A minibinder for an autophagy-related protein from Euplotes crassus

Target: MHSYKNQNPSFEKRRKDCAKVLEKFPDKVPVVCEIKEDSDLPSMEKNMFLLPTAMTAAEFNYIIRKRMKLDETKCLYIFVKSKYLLKADSVMAEVYALRKDLDGYLYVTIAEESTTGSQIC

Starting binder: QSKYELYLRLRKEINRELGEKYQIIFYKPPPGLSPEELEKFEKKSEKEFEEFIDEEVQKALKKLQ

A model of the two together, with the target as the first chain:
Amino acid sequence: MHSYKNQNPSFEKRRKDCAKVLEKFPDKVPVVCEIKEDSDLPSMEKNMFLLPTAMTAAEFNYIIRKRMKLDETKCLYIFVKSKYLLKADSVMAEVYALRKDLDGYLYVTIAEESTTGSQIC
Amino acid sequence: QSKYELYLRLRKEINRELGEKYQIIFYKPPPGLSPEELEKFEKKSEKEFEEFIDEEVQKALKKLQ
């Protein structure tokens, strides 16, 4: 798995690409969804999303699971900046406002369930 | 070059920048939908995207005229 920034190293190009899409969809949240290195999760064909402003992290988790065709027994965690676990009721547009990258995209990392009890499933 | 050929070229270009790069979620799916209901819901989103693309191409065509 290679990160979007590694595959697209020009900050100015990423910033311009994000600004273009937001010009066309000013009511969407642009998210780059990356799978944690070490993960056994299947890759997605397209990992870039434009989400409705009212979508919660739980709803986004459901979409990710559907796109990955995951078994219902698998649970996913969604992290921002590879560090901060999103709560299920977090609103993605609010997360975006607080945590977006300087290039305009919100970068999230997904990982499969550990042995802890706090999961979105 | 005919208007139709220009339309197709612009459509292809816009789709490459948007539809081939992004999964665009136009509406939140309601919970508890059957597989058949989800398919209908997804087709509604696909139709919305097609209408958006057509509108963008029409705007681009007007600027060139």

The binder had two helices joined by a long loop. That loop paired backbones with the target strand running from Met48 to Leu51, between a hydrophobic patch around target Val21 and Phe25 and a helix bearing target Tyr62, Ile63 and Arg67. All structures and effects on binding were computed, and none was tested experimentally.

Trial 1 introduced p.Glu17Thr in the first helix, where glutamate grazed target Lys20. In its presence, predicted binding diminished. Threonine made no lasting contact, and binder Leu18 lost target Phe25, perhaps because a beta-branched residue unsettled the helix.

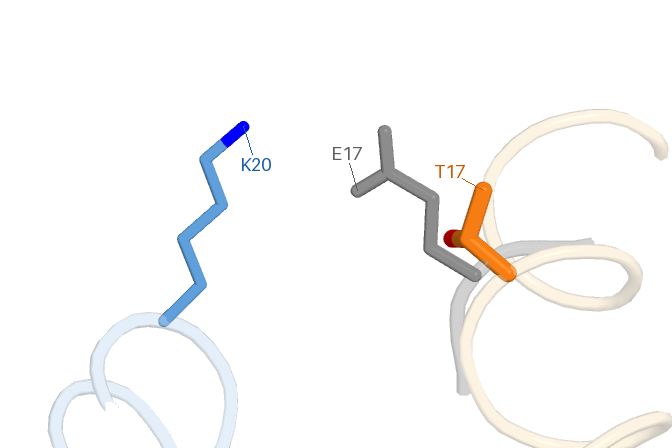
p.Glu17Thr near target Lys20, with the old side chain gray, the new one orange and target residues blue. In every panel, a dashed line is a polar contact in that particular model; the text goes by what most predictions agree on, which may be fewer bonds.

Trial 2 made p.Lys21Tyr in the same helix. The lysine hydrogen-bonded to target Tyr4, formed a salt bridge with Asp17 and lay against Met48. The variant was predicted to bind far more loosely. It could not be placed reliably, probably because a rigid, uncharged ring could not replace a flexible cation.

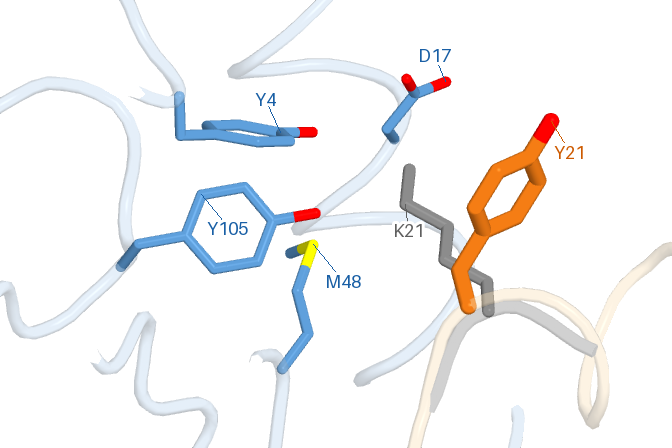
p.Lys21Tyr with target Tyr4, Asp17, Met48 and Tyr105.

Trial 3 paired p.Lys21Arg, at that same lysine, with p.Phe52Asn in the second helix, where phenylalanine covered target Lys24 and Phe25. Given both, the binder was expected to bind far worse. No trustworthy complex emerged. Either arginine's larger tip or the loss of the aromatic ring could have been responsible.

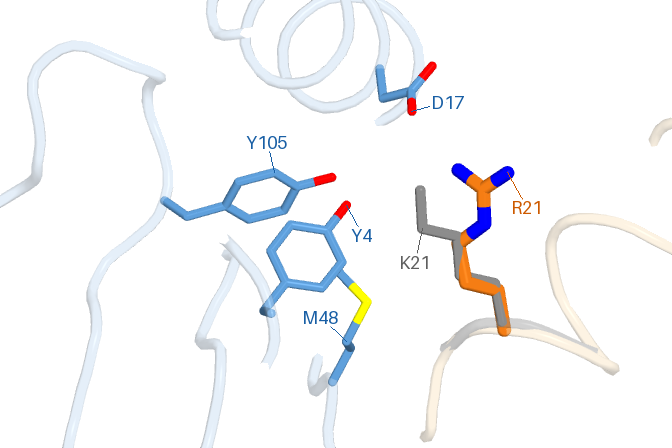
p.Lys21Arg with target Tyr4, Asp17, Met48 and Tyr105.

Trial 4 made p.Glu42Trp in the second helix, replacing a salt-bridge partner of target Lys66 and Arg67. The variant showed reduced predicted binding. Tryptophan rested against target Tyr62 and Ile63 instead, where its bulk may have been awkward.

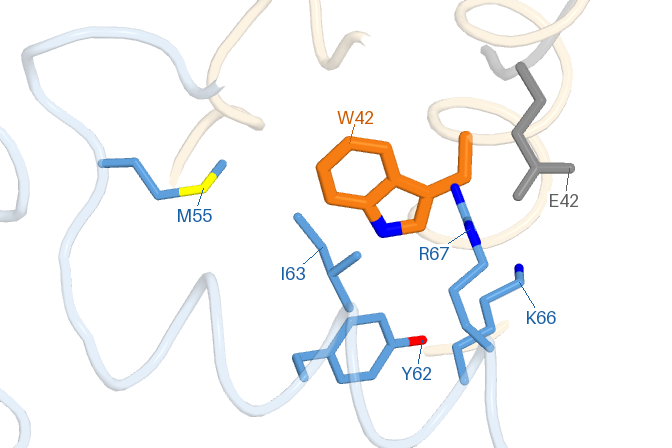
p.Glu42Trp with target Tyr62, Ile63, Lys66 and Arg67.

Trial 5 combined p.Glu17Gln, beside target Lys20, with p.Ile24Leu in the loop, where isoleucine nestled against target Phe25 and Leu50. The computed result was a large loss in affinity. The binding mode became uncertain. Leucine branches differently and favors strands less, which may have mattered, but the mutations were not separated here.

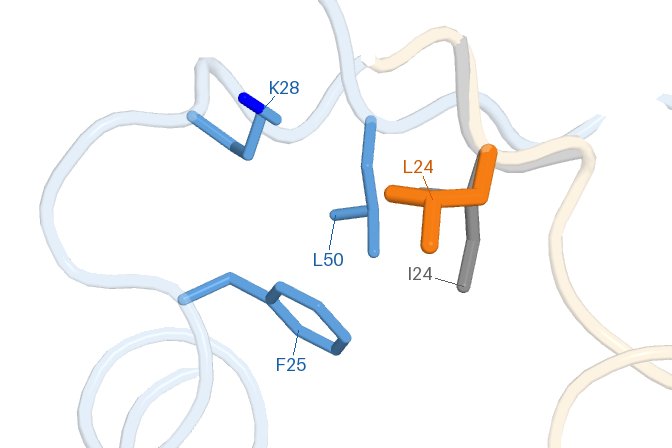
p.Ile24Leu with target Phe25, Lys28 and Leu50.

Trial 6 made p.Leu18Phe in the first helix, where leucine touched target Phe25. Predicted binding improved, and this became the running best. Phenylalanine reached target Val21 and Lys24 as well as Phe25, while binder Glu17 settled against target Lys20. The broader ring probably covered the hydrophobic patch more fully.

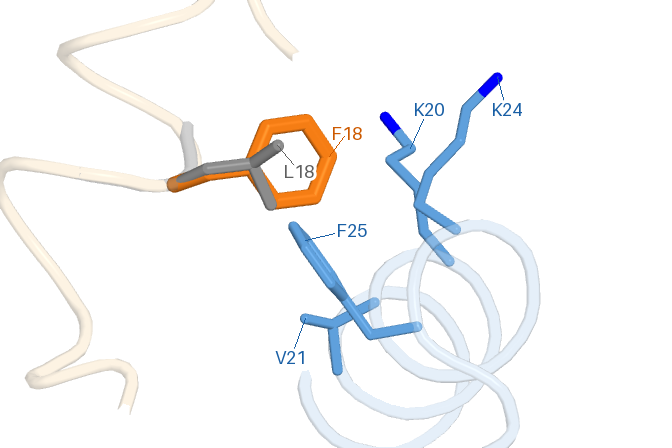
p.Leu18Phe with target Lys20, Val21, Lys24 and Phe25.

Trial 7 joined p.Gln23Phe to p.Ile24Asp, at the isoleucine beside target Leu50. The loop glutamine paired backbones with target Met48 and Leu50, touched Phe49, and hydrogen-bonded to Arg67 and the Lys46 backbone. With both mutations, modeled binding fell sharply. No reliable placement remained. A charge on hydrophobic surface or crowding by the ring could each explain this.

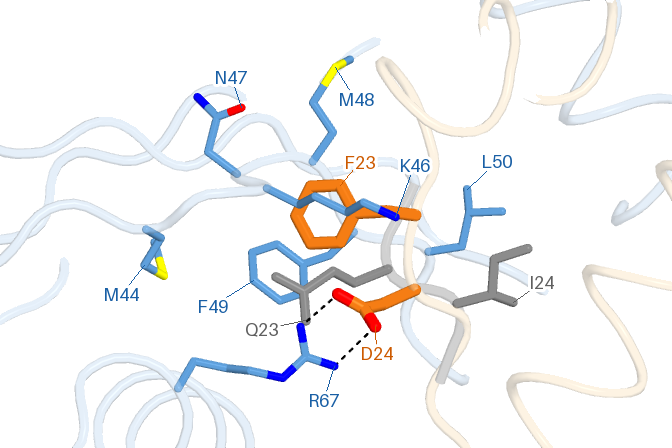
p.Gln23Phe and p.Ile24Asp with target Lys46, Met48, Phe49, Leu50 and Arg67.

Trial 8 made p.Ile24Arg alone, again at the contact with target Phe25 and Leu50. This binder was predicted to hold the target much more loosely. Its position was unresolved, suggesting that a long, charged side chain could not substitute for compact hydrophobic packing.

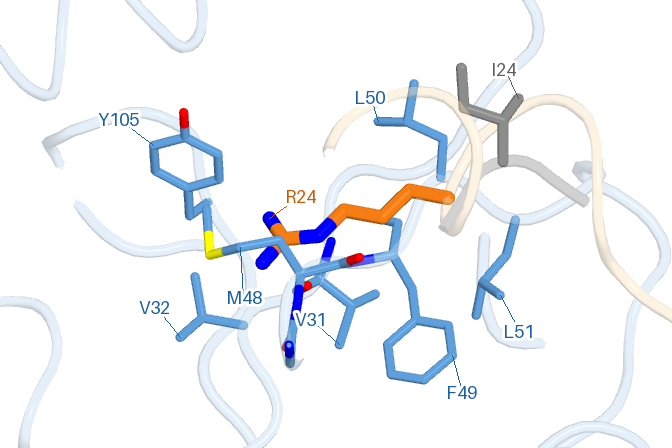
p.Ile24Arg laid onto the earlier design's pose, with target Met48, Phe49, Leu50 and Leu51.

Trial 9 made p.Gln23Val, replacing the glutamine that bonded to target Lys46 and Arg67. It was expected to bind about the same and was not kept. Valine lost those side-chain hydrogen bonds but preserved the packing and backbone pairing, and binder Tyr22 gained a backbone bond to target Lys46. The amide was apparently dispensable.

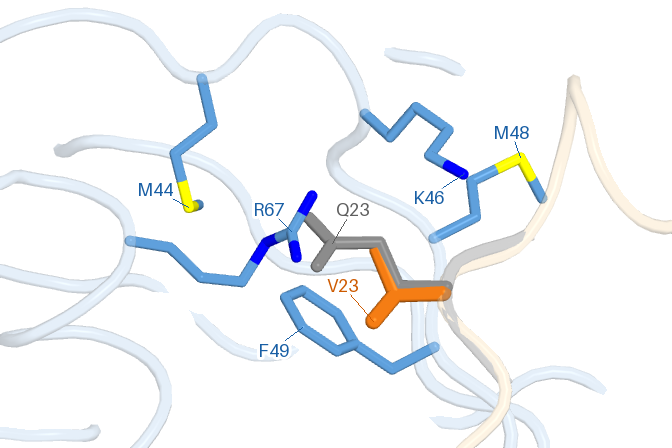
p.Gln23Val with target Lys46, Met48, Phe49 and Arg67.

Trial 10 made p.Pro35Lys at the start of the second helix, where proline had no persistent target contact. The variant showed essentially unchanged predicted binding and was set aside. Lysine found no partner either, consistent with a position outside the interface.

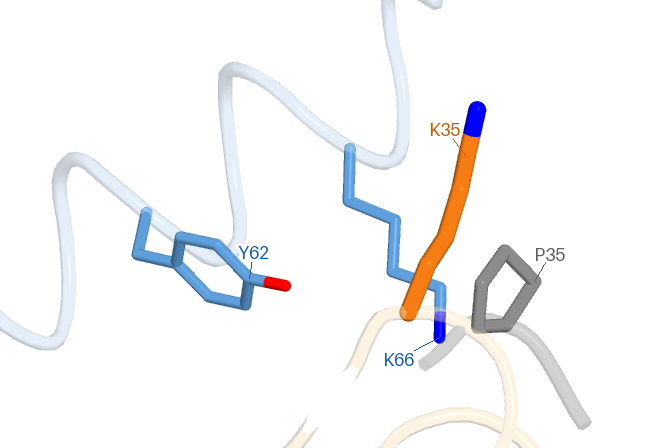
p.Pro35Lys with target Tyr62 and Lys66.

Trial 11 made p.Glu42Arg, reversing a charge that now paired only with target Arg67. The predictions indicated no real difference, so glutamate stayed. Arginine made no stable contact. The salt bridge thus seemed to contribute little, making bulk the likelier problem with tryptophan earlier.

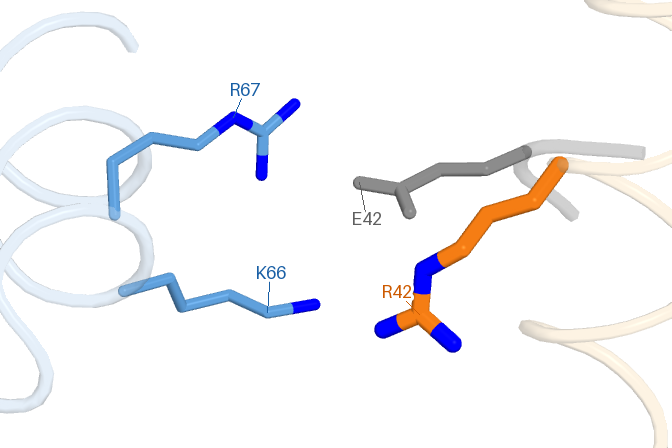
p.Glu42Arg with target Lys66 and Arg67.

Trial 12 combined p.Lys21Met, at the lysine bridging to target Asp17, with p.Tyr22Trp in the loop. The tyrosine sat among target Val21, Met48, Leu50 and Tyr105, hydrogen-bonding to the last. Predicted binding deteriorated. Methionine touched target Tyr4 and Met48, and tryptophan additionally reached Pro30 and Phe49, but both positions lost their polar bonds. Extra packing apparently did not compensate, though neither mutation was isolated.

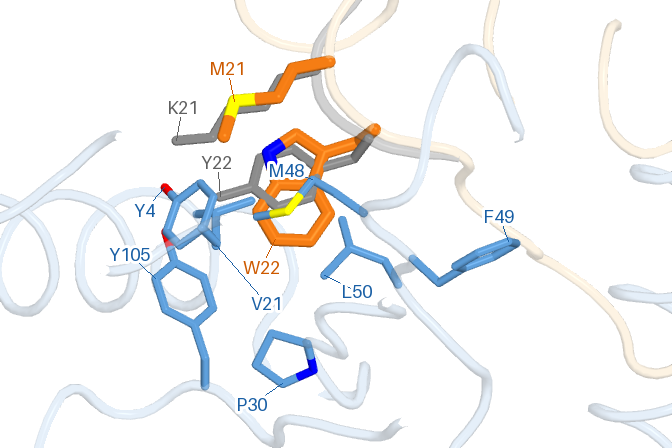
p.Lys21Met and p.Tyr22Trp with target Tyr4, Val21, Pro30, Met48, Leu50 and Tyr105.

Trial 13 paired p.Glu20Phe in the first helix with p.Tyr27Met in the loop. The original residues only brushed target Lys46 and Pro52, respectively. In the presence of both, computed binding was greatly diminished. No dependable complex formed, a result those marginal contacts did not explain.

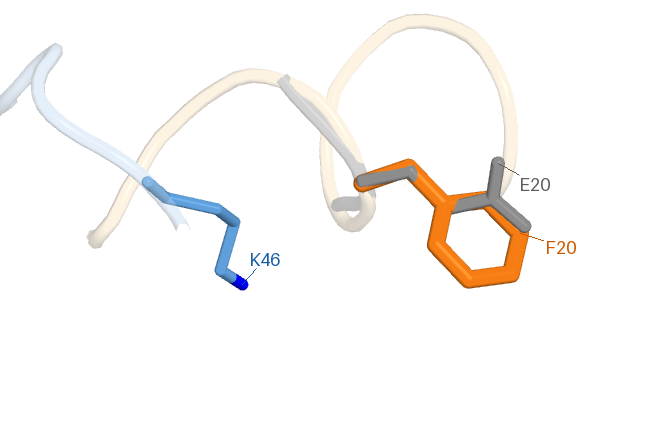
p.Glu20Phe with target Lys46.

Trial 14 made p.Glu17Gln alone, at a glutamate now salt-bridged to target Lys20. The variant was predicted to bind much like the running best and was not retained. Glutamine only skimmed that lysine, so the charge seemed optional. This cast suspicion on p.Ile24Leu in trial 5, although that design lacked binder Phe18.

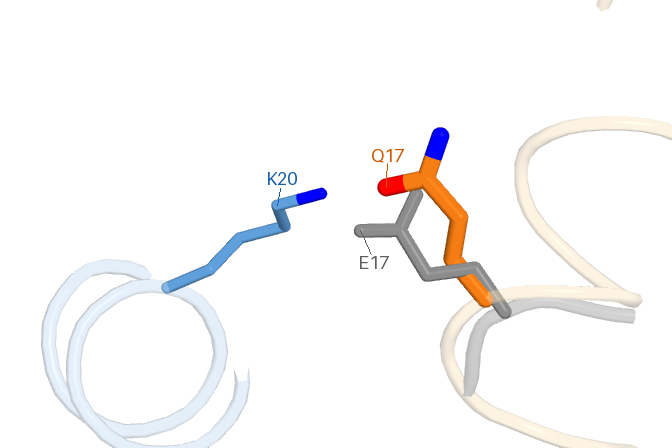
p.Glu17Gln with target Lys20.

Trial 15 combined p.Lys21Trp with p.Ile24Met, altering the partners of target Asp17 and Leu50, respectively. Given these, the binder was expected to bind far worse. It had no well-defined placement. The lost charge, the added bulk and the lost branching were all plausible causes.

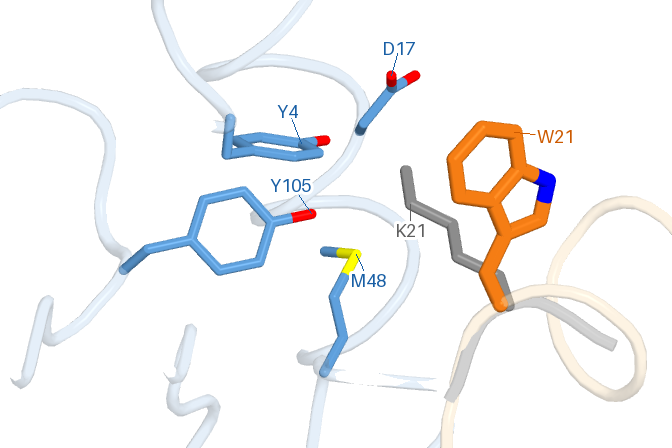
p.Lys21Trp with target Tyr4, Asp17, Met48 and Tyr105.

Trial 16 made p.Leu33Met late in the loop, where leucine scarcely reached target Tyr62. The variant showed improved predicted binding and became the running best. Methionine lay against that ring, and binder Pro29 gained contact with target Glu59 and Tyr62, although binder Ile25 lost target Ile63. The longer, flexible side chain probably helped seat this stretch of loop.

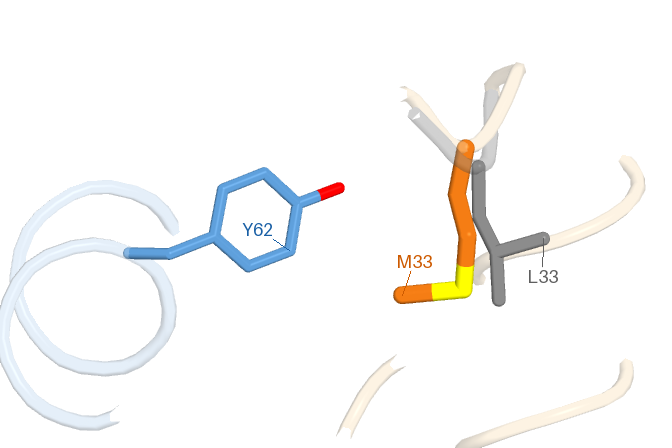
p.Leu33Met with target Tyr62.

Trial 17 made p.Lys28Phe in the loop, where lysine formed a salt bridge with target Glu59 and a hydrogen bond to the Ala54 backbone. The model pointed to a large loss in affinity. Phenylalanine touched target Pro52, Met55 and Glu59 but could make neither bond. Binder Pro29 also lost target Glu59 and Ile63, and despite new contacts elsewhere, the loop seemed to have lost a polar anchor.

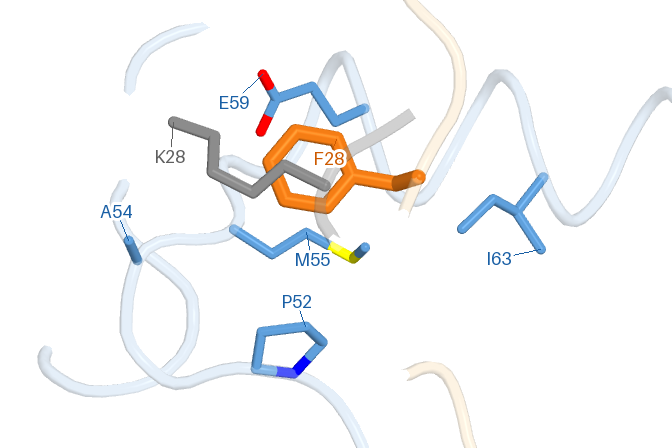
p.Lys28Phe with target Pro52, Ala54, Met55, Glu59 and Ile63.

Trial 18 combined p.Gln23Val, at the glutamine bonded to target Lys46 and Arg67, with p.Lys63Glu in the second helix, away from the target. Predicted binding worsened. Valine behaved as before and the new glutamate touched nothing, but binder Glu42 lost its bridge to target Arg67. Since valine alone had been neutral in an earlier design, p.Lys63Glu or the combination may have been responsible; the contacts did not settle it.

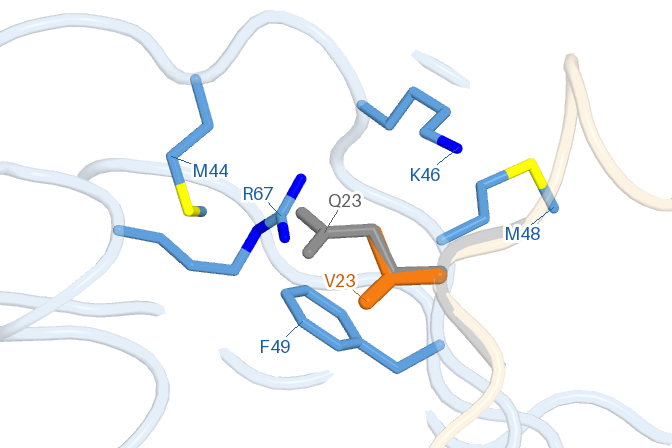
p.Gln23Val with target Lys46, Met48, Phe49 and Arg67.

Trial 19 paired p.Gly32Asn, at a loop glycine without lasting target contact, with p.Glu42Asp, at the partner of target Arg67. Together they enhanced predicted binding and were kept. The Asn32 backbone hydrogen-bonded to target Tyr62, aspartate preserved the salt bridge, and binder Phe26 came to rest against target Lys28. The loop may have been better seated, but neither mutation could be credited alone.

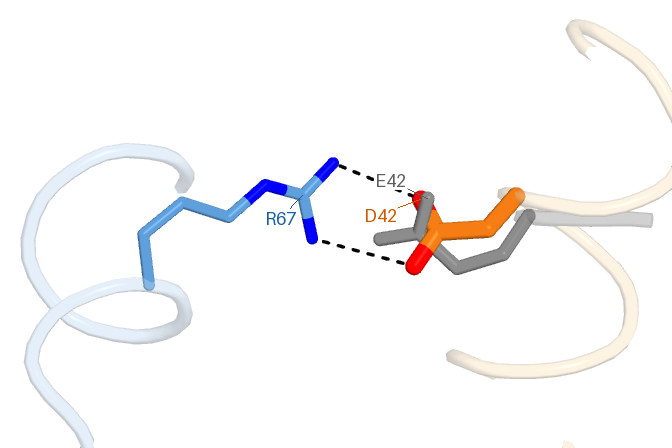
p.Glu42Asp with target Arg67.

The overall best design carried p.Leu18Phe, p.Gly32Asn, p.Leu33Met and p.Glu42Asp. It had a confidently modeled interface and was predicted to bind far better than the start.

Final binder: QSKYELYLRLRKEINREFGEKYQIIFYKPPPNMSPEELEKFDKKSEKEFEEFIDEEVQKALKKLQ

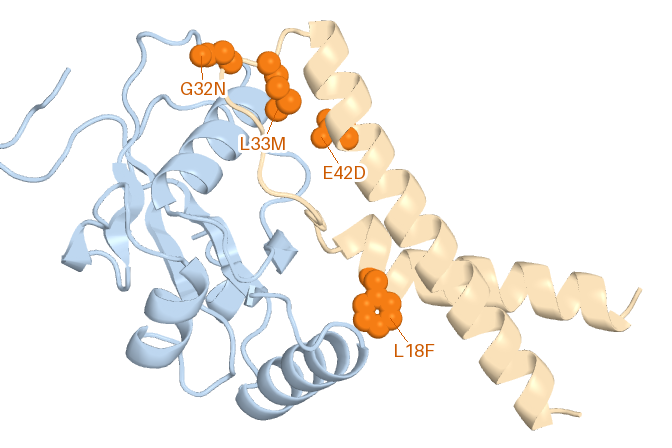
The final complex, with the target pale blue, the binder pale orange and side chains differing from the start as orange spheres.

The predictions favored a binder whose residues 23 and 25 paired backbones with the target strand, flanked by well-fitted hydrophobic side chains. Binder Phe18 covered target Val21 and Phe25, Ile24 met target Phe25 and Leu50, and Met33 leaned on target Tyr62. Binder Tyr22 and Phe52 also looked worth keeping, although neither was changed alone. Lysines were favored at binder positions 21 and 28, facing target Asp17 and Glu59, whereas the charges at binder positions 17 and 42 appeared optional.

The predictions argued against aromatic rings in place of either lysine, threonine at binder position 17 and tryptophan at 42. Every design replacing binder Ile24 also fared far worse, though only arginine was tried alone. Overall, they favored extending hydrophobic contact at the edges of the site while preserving the paired strand and both lysine anchors.